# Designing a minibinder for a molybdopterin synthase subunit

The target is the molybdopterin synthase sulfur carrier subunit from Flavobacterium.

Target sequence: MEIKIIAFGSIAELTGKEITVQASDVDSLKVTLQELFPELADRKYAVAVNMKVVQENLELKQNDTVALMPPYSGG

Starting binder: SYEFIENLSPEGQLQAMAILGMLAQELIEELEEENPEEAEELEEAFEEVFDEGPVALFKLLKKYNEKMAQKAYKLIIAAQ

Co-folded model of the target and the binder:
């Protein structure tokens, strides 16, 4: 699956704003991102698929949009 | 209201950030067709405040497009 990724905040500094990768699920997407951008191994980040934050593995579909976000803990 | 967003759990705030970020990206892409200069200004503004949290993002989205901010607010409520 060709997956469009939009990175936000400080994550975009490592990956750029818009990226396209081949991935079939969120777990494989994270592996591919770490291979492309090794600095992600030392960063915490959250993943959302179609505006929904994912906590577990999820299969990806061709037109899914993935967001990468820094973790946020409000005051 | 800002108070509702501010009082979300940490997970709720992260979910709000995902919604706000993706809708802001949609707005930026729409603006690029009509006013590329304004689209660039919005993109820079969102990048500057993204790490400040969902209230700052909501305020900025509302400044540029009230209807999109209302859409974001409804989606954030529905996600709870």
């Amino acid at each position: 699956m060709e997956i469009k990724i939009i990175a936000f905040g400080s994550i975009a500094e490592l990956t750029g704003k818009e990226i396209t990768v081949q991935a079939s699920d969120v777990d494989s997407l994270k592996v591919t991102l770490q291979e492309l951008f090794p600095e992600l191994a030392d960063r915490k980040y959250a993943v959302a698929v179609n505006m929904k934050v994912v906590q577990e593995n999820l299969e990806l579909k061709q037109n899914d949009t993935v967001a990468l976000m820094p973790p946020y803990s409000g005051g | 209201s800002y108070e509702f967003i501010e009082n979300l759990s940490p997970e709720g705030q992260l979910q709000a950030m995902a919604i706000l970020g993706m809708l802001a990206q949609e707005l930026i892409e729409e603006l690029e067709e009509e006013n590329p200069e304004e689209a660039e200004e919005l993109e820079e503004a969102f990048e500057e405040v993204f790490d400040e949290g969902p209230v700052a993002l909501f305020k900025l989205l509302k400044k540029y497009n009230e209807k999109m901010a209302q859409k974001a607010y409804k989606l954030i409520i529905a996600a709870q």

All structures and binding changes here are computed predictions, not measurements.

## Helix 2 and its neighbours

Problem: Characterise the predicted effect of the binder mutations Gln15 to Leu, Ile19 to Tyr and Asp51 to Phe.

Solution: Greatly impaired binding, so the starting design remains the baseline, the best so far. On helix 2, Gln15 hydrogen-bonds to the backbone of target Met51 and Val53, which a leucine side chain cannot do. The mutant cannot be placed reliably, however, and no single mutation can be blamed.

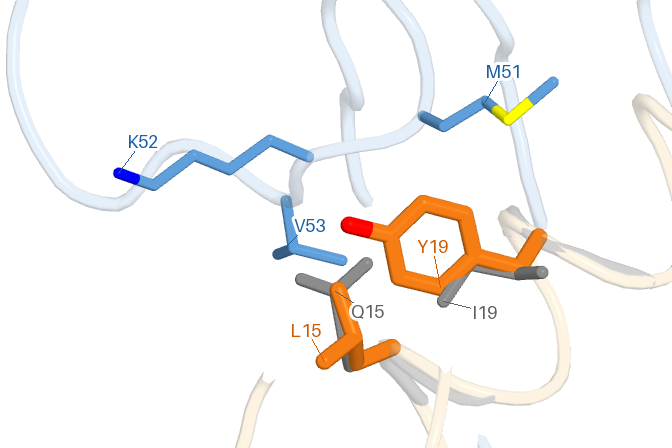
Gln15 to Leu and Ile19 to Tyr, overlaid on the baseline pose (old side chains gray, new orange), near target Met51, Lys52 and Val53 (blue). Each close-up shows one of several predicted models, with close polar atoms joined by dashes; the text follows the consensus of the predictions, so the two can differ.

Problem: Is the mutant with Leu23 to Met, Glu52 to His and Leu75 to Met predicted to bind less well than the baseline?

Solution: No, about as well, and it is not kept. Met23 preserves the packing against target Met51, and Met75 on helix 5 joins in without evident benefit. Binder position 52 still only grazes target Tyr72.

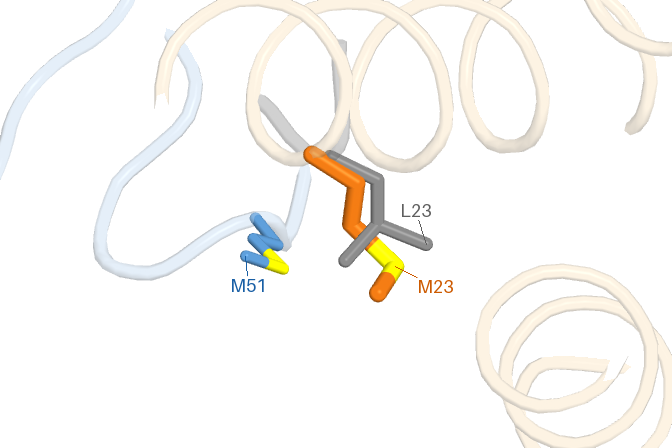
Leu23 to Met beside target Met51.

Problem: Do Gln13 to Ser, Leu14 to Trp and Asp51 to Gln together make a stronger or a weaker binder?

Solution: A weaker one, in the model. Trp14 gives up leucine's contacts with target Val53 and Met69 and reaches Pro71 and Tyr72 instead. The bulky ring may fit poorly, but its effect is not isolated.

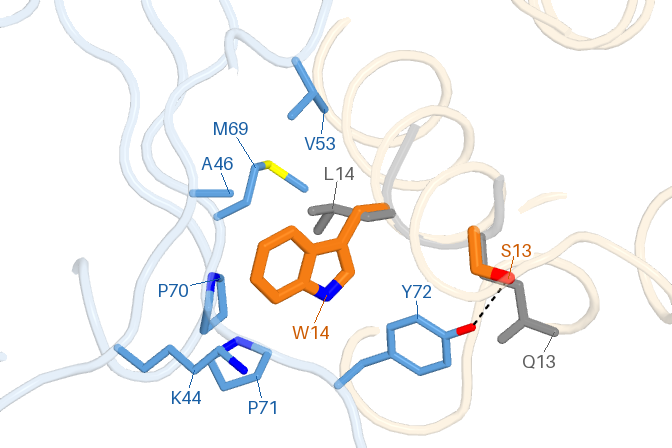
Leu14 to Trp and Gln13 to Ser near target Ala46, Val53, Met69, Pro71 and Tyr72.

## Around target Ser10, Met51 and Phe8

Problem: Is Asp51 to Glu better, worse or the same for predicted binding?

Solution: About the same, so the baseline stands. The longer side chain reaches from helix 3 to hydrogen-bond with target Ser10 and rest against Pro70, while binder Phe50 loses touch with target Gly9. The new bonds may merely replace bonds to water.

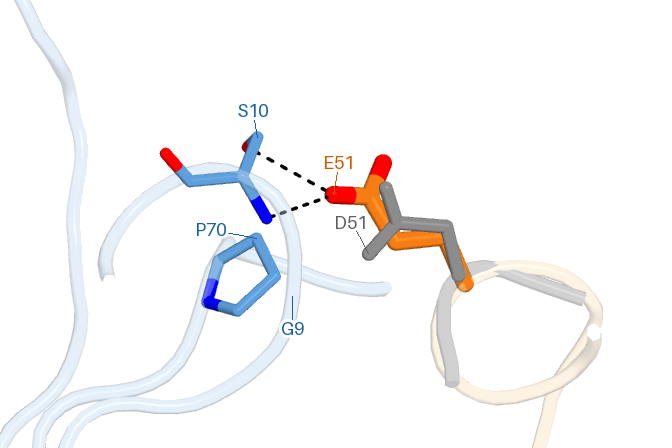
Asp51 to Glu near target Gly9, Ser10 and Pro70.

Problem: Characterise the binding outcome of Leu23 to Gly.

Solution: Impaired predicted binding. Glycine has no side chain to cover target Met51, and the binder's polar links to target Glu18 and Lys4 disappear too. Glycine may also loosen helix 2.

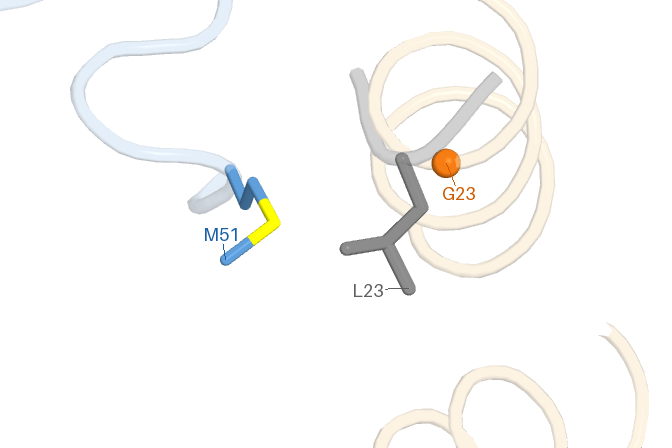
Leu23 to Gly beside target Met51.

Problem: Does the Phe50 to Pro mutant bind less well than the baseline?

Solution: Yes, far less well by prediction. Proline keeps contact with target Gly9 and Pro70 but loses Phe8 and Met69. New hydrogen bonds elsewhere apparently cannot offset this, and proline may distort helix 3.

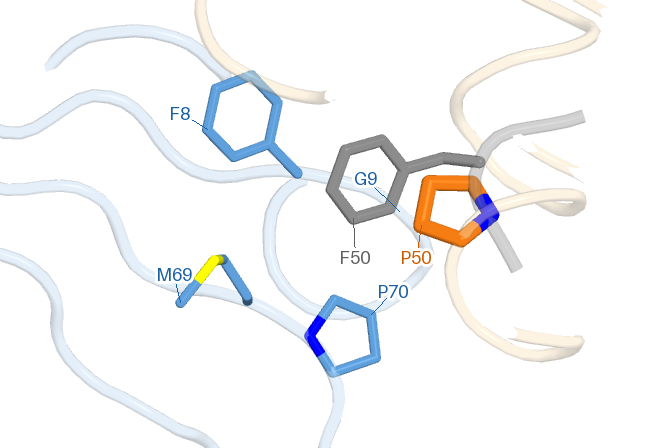
Phe50 to Pro among target Phe8, Gly9, Met69 and Pro70.

Problem: Which better describes the Met22 to Glu mutant, a stronger binder or a weaker one?

Solution: A much weaker one, as modelled. Met22 on helix 2 nestles among target Ile6, Phe8, Met51, Thr65 and Ala67, whereas glutamate retains only Met51. Placing a charge on this largely nonpolar surface is probably costly.

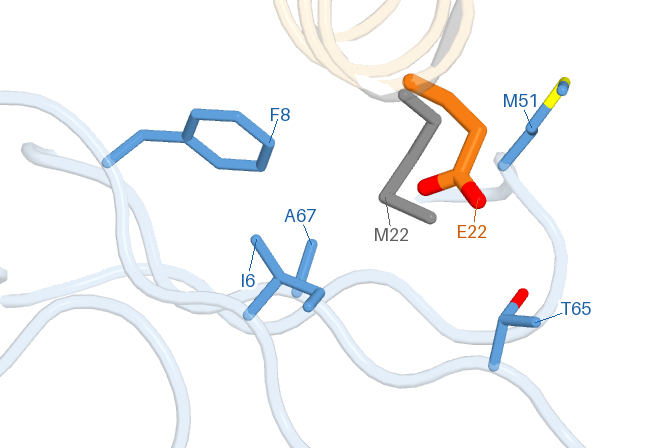
Met22 to Glu among target Ile6, Phe8, Met51, Thr65 and Ala67.

## The binding face of helix 2

Problem: Is Leu14 to Gln better, worse or the same for predicted binding?

Solution: Better, and it becomes the baseline. Glutamine preserves the packing against target Ala46, Val53 and Met69, adds Pro71, and hydrogen-bonds to the backbone of Pro70 and Tyr72. Satisfying this loop's polar groups likely explains the gain, which comes despite a lost salt bridge between binder Glu29 and target Lys4.

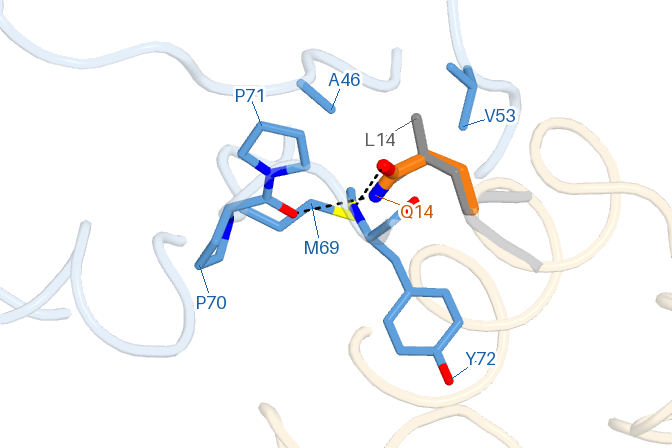
Leu14 to Gln among target Ala46, Val53 and Met69 through Tyr72.

Problem: Characterise the binding outcome of Gln14 to Phe.

Solution: Impaired binding is predicted. The ring lies against target Ala46, Val53, Met69 and Tyr72 but cannot make glutamine's hydrogen bonds, suggesting that those matter more here than nonpolar bulk.

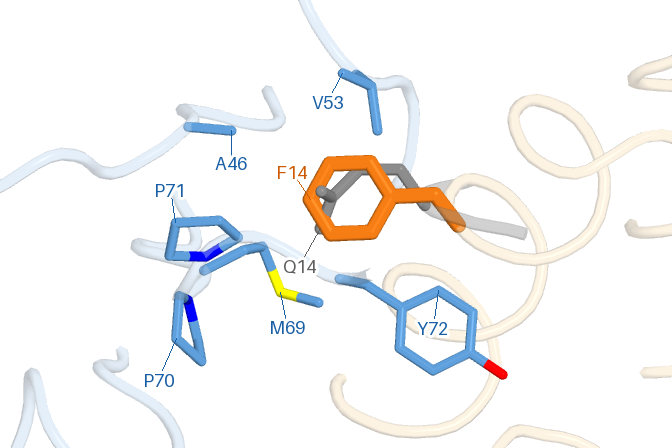
Gln14 to Phe among target Ala46, Val53 and Met69 through Tyr72.

Problem: Is the Met22 to Val mutant expected to bind less well than the baseline?

Solution: No, about as well, though Met22 stays. Like glutamate, valine keeps only target Met51, so glutamate's penalty probably reflects charge more than lost packing. New contacts elsewhere, including a salt bridge from binder Glu43 to target Lys17, may also compensate.

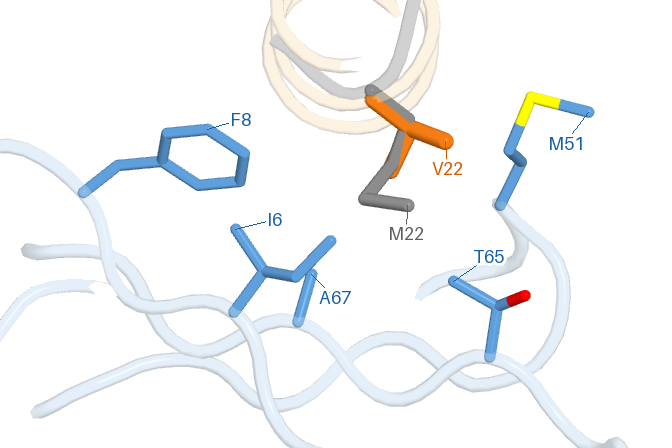
Met22 to Val among target Ile6, Phe8, Met51, Thr65 and Ala67.

Problem: Does Gln13 to Lys make a stronger binder or a weaker one?

Solution: A stronger one by prediction, and it is carried forward. Both side chains lean on target Tyr72, so that contact does not explain the gain. The effect may be indirect, since binder Asp51 now hydrogen-bonds to target Ser10 and meets Pro70.

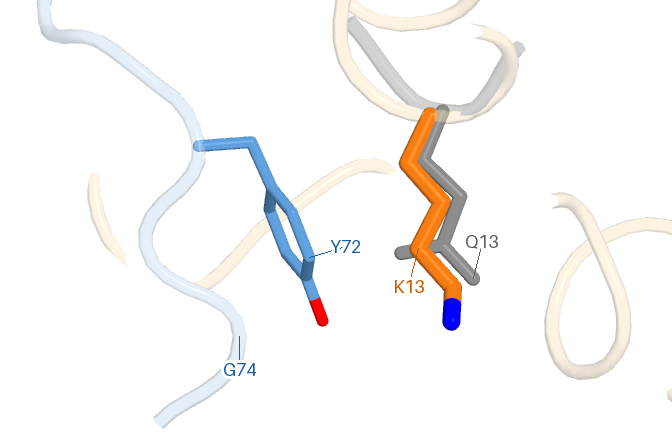
Gln13 to Lys near target Tyr72 and Gly74.

## Across helices 2 and 3

Problem: Is Phe50 to Leu better, worse or the same for modelled binding?

Solution: Worse. Leucine reaches target Phe8 but not Gly9, Met69 or Pro70, and binder Gln14 loses its hydrogen bond to target Pro70. Since leucine suits helices, the missing ring is the likely cause.

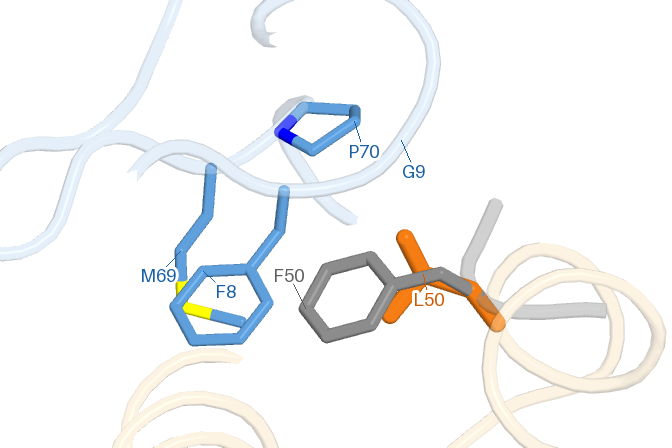
Phe50 to Leu among target Phe8, Gly9, Met69 and Pro70.

Problem: Characterise the combined outcome of Gln15 to Arg, Gln25 to Tyr and Leu75 to Lys.

Solution: Essentially unchanged predicted binding, so none is kept. Tyr25 hydrogen-bonds to target Lys4 and Glu18, and Lys75 settles against target Met51, but Arg15 forfeits glutamine's bonds to the target backbone. Gains and losses may cancel.

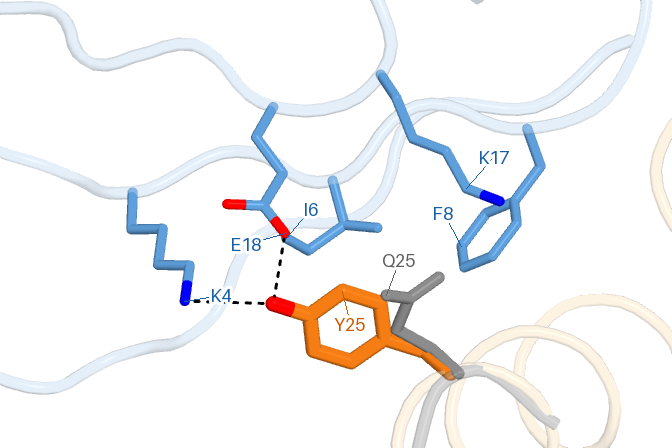
Gln25 to Tyr near target Lys4, Ile6, Phe8, Lys17 and Glu18.

Problem: Does the mutant with Leu20 to Ile, Phe46 to Leu and Asp51 to Glu bind less well than the baseline?

Solution: No, it is predicted to bind better and becomes the baseline. Leu46 on helix 3 gains packing against target Phe8, Glu51 keeps aspartate's bonds to target Ser10, and position 20 still makes no lasting target contact. Leu46 is a plausible contributor, but it is not tested alone.

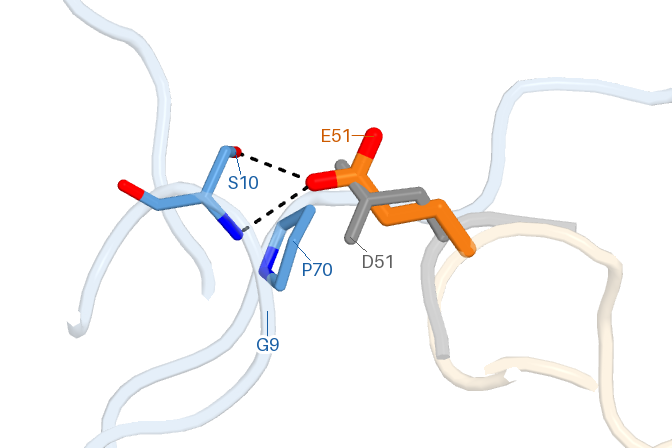
Asp51 to Glu beside target Gly9, Ser10 and Pro70.

Problem: Which better describes the Lys13 to Met mutant, a stronger binder or a weaker one?

Solution: Neither; its computed binding is roughly equivalent, and Lys13 stays. Methionine also rests on target Tyr72, suggesting that a positive charge is not essential here.

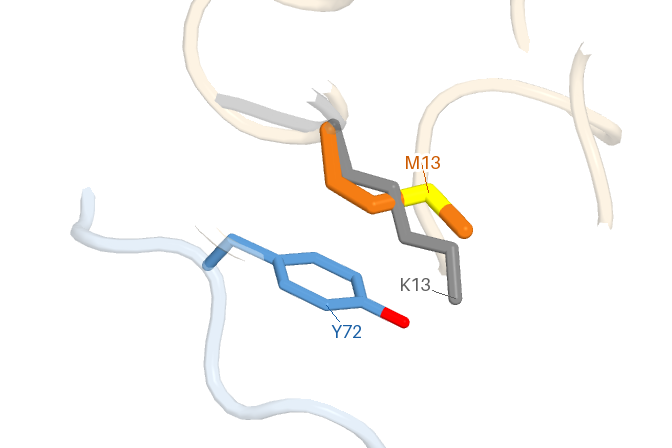
Lys13 to Met beside target Tyr72.

Problem: Is the mutant with Ile19 to Lys, Phe50 to Met and Glu51 to Ile better, worse or the same for predicted binding?

Solution: Worse. Lys19 gains a hydrogen bond to the backbone of target Met51, but Met50 loses target Met69 and Pro70, and Ile51 loses target Ser10 and Pro70. The helix 3 losses probably dominate, though their shares cannot be separated.

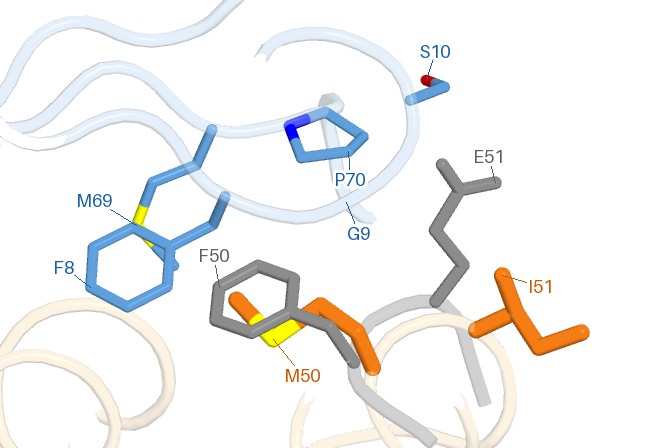
Phe50 to Met and Glu51 to Ile near target Phe8, Gly9, Ser10, Met69 and Pro70.

## The whole interface

The best design carries Gln13 to Lys, Leu14 to Gln, Leu20 to Ile, Phe46 to Leu and Asp51 to Glu. Its interface is modelled with confidence, and its predicted binding is far better than the starting design's.

Final binder: SYEFIENLSPEGKQQAMAIIGMLAQELIEELEEENPEEAEELEEALEEVFEEGPVALFKLLKKYNEKMAQKAYKLIIAAQ

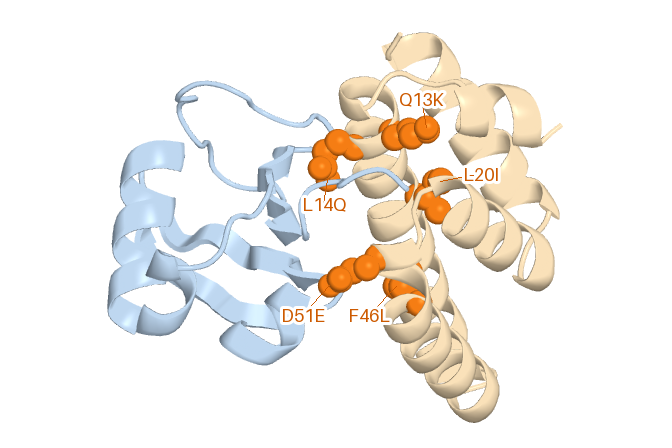
The final complex, with the target pale blue, the binder pale orange and mutated side chains as orange spheres.

On helix 2, the predictions favor glutamine at binder position 14, where it packs while bonding to the backbone of target Pro70 and Tyr72. They also favor lysine or methionine at 13 against target Tyr72, and nonpolar side chains at 22 and 23 against target Met51. Gln15 supplies further bonds to the target backbone, though its importance is not isolated.

On helix 3, they favor phenylalanine at 50, spanning target Phe8, Met69 and Pro70. More tentatively, leucine suits position 46, and an acidic side chain at 51 suits target Ser10.

They disfavor large aromatics at binder position 14, a negative charge at 22, glycine at 23, and proline or leucine in place of the ring at 50.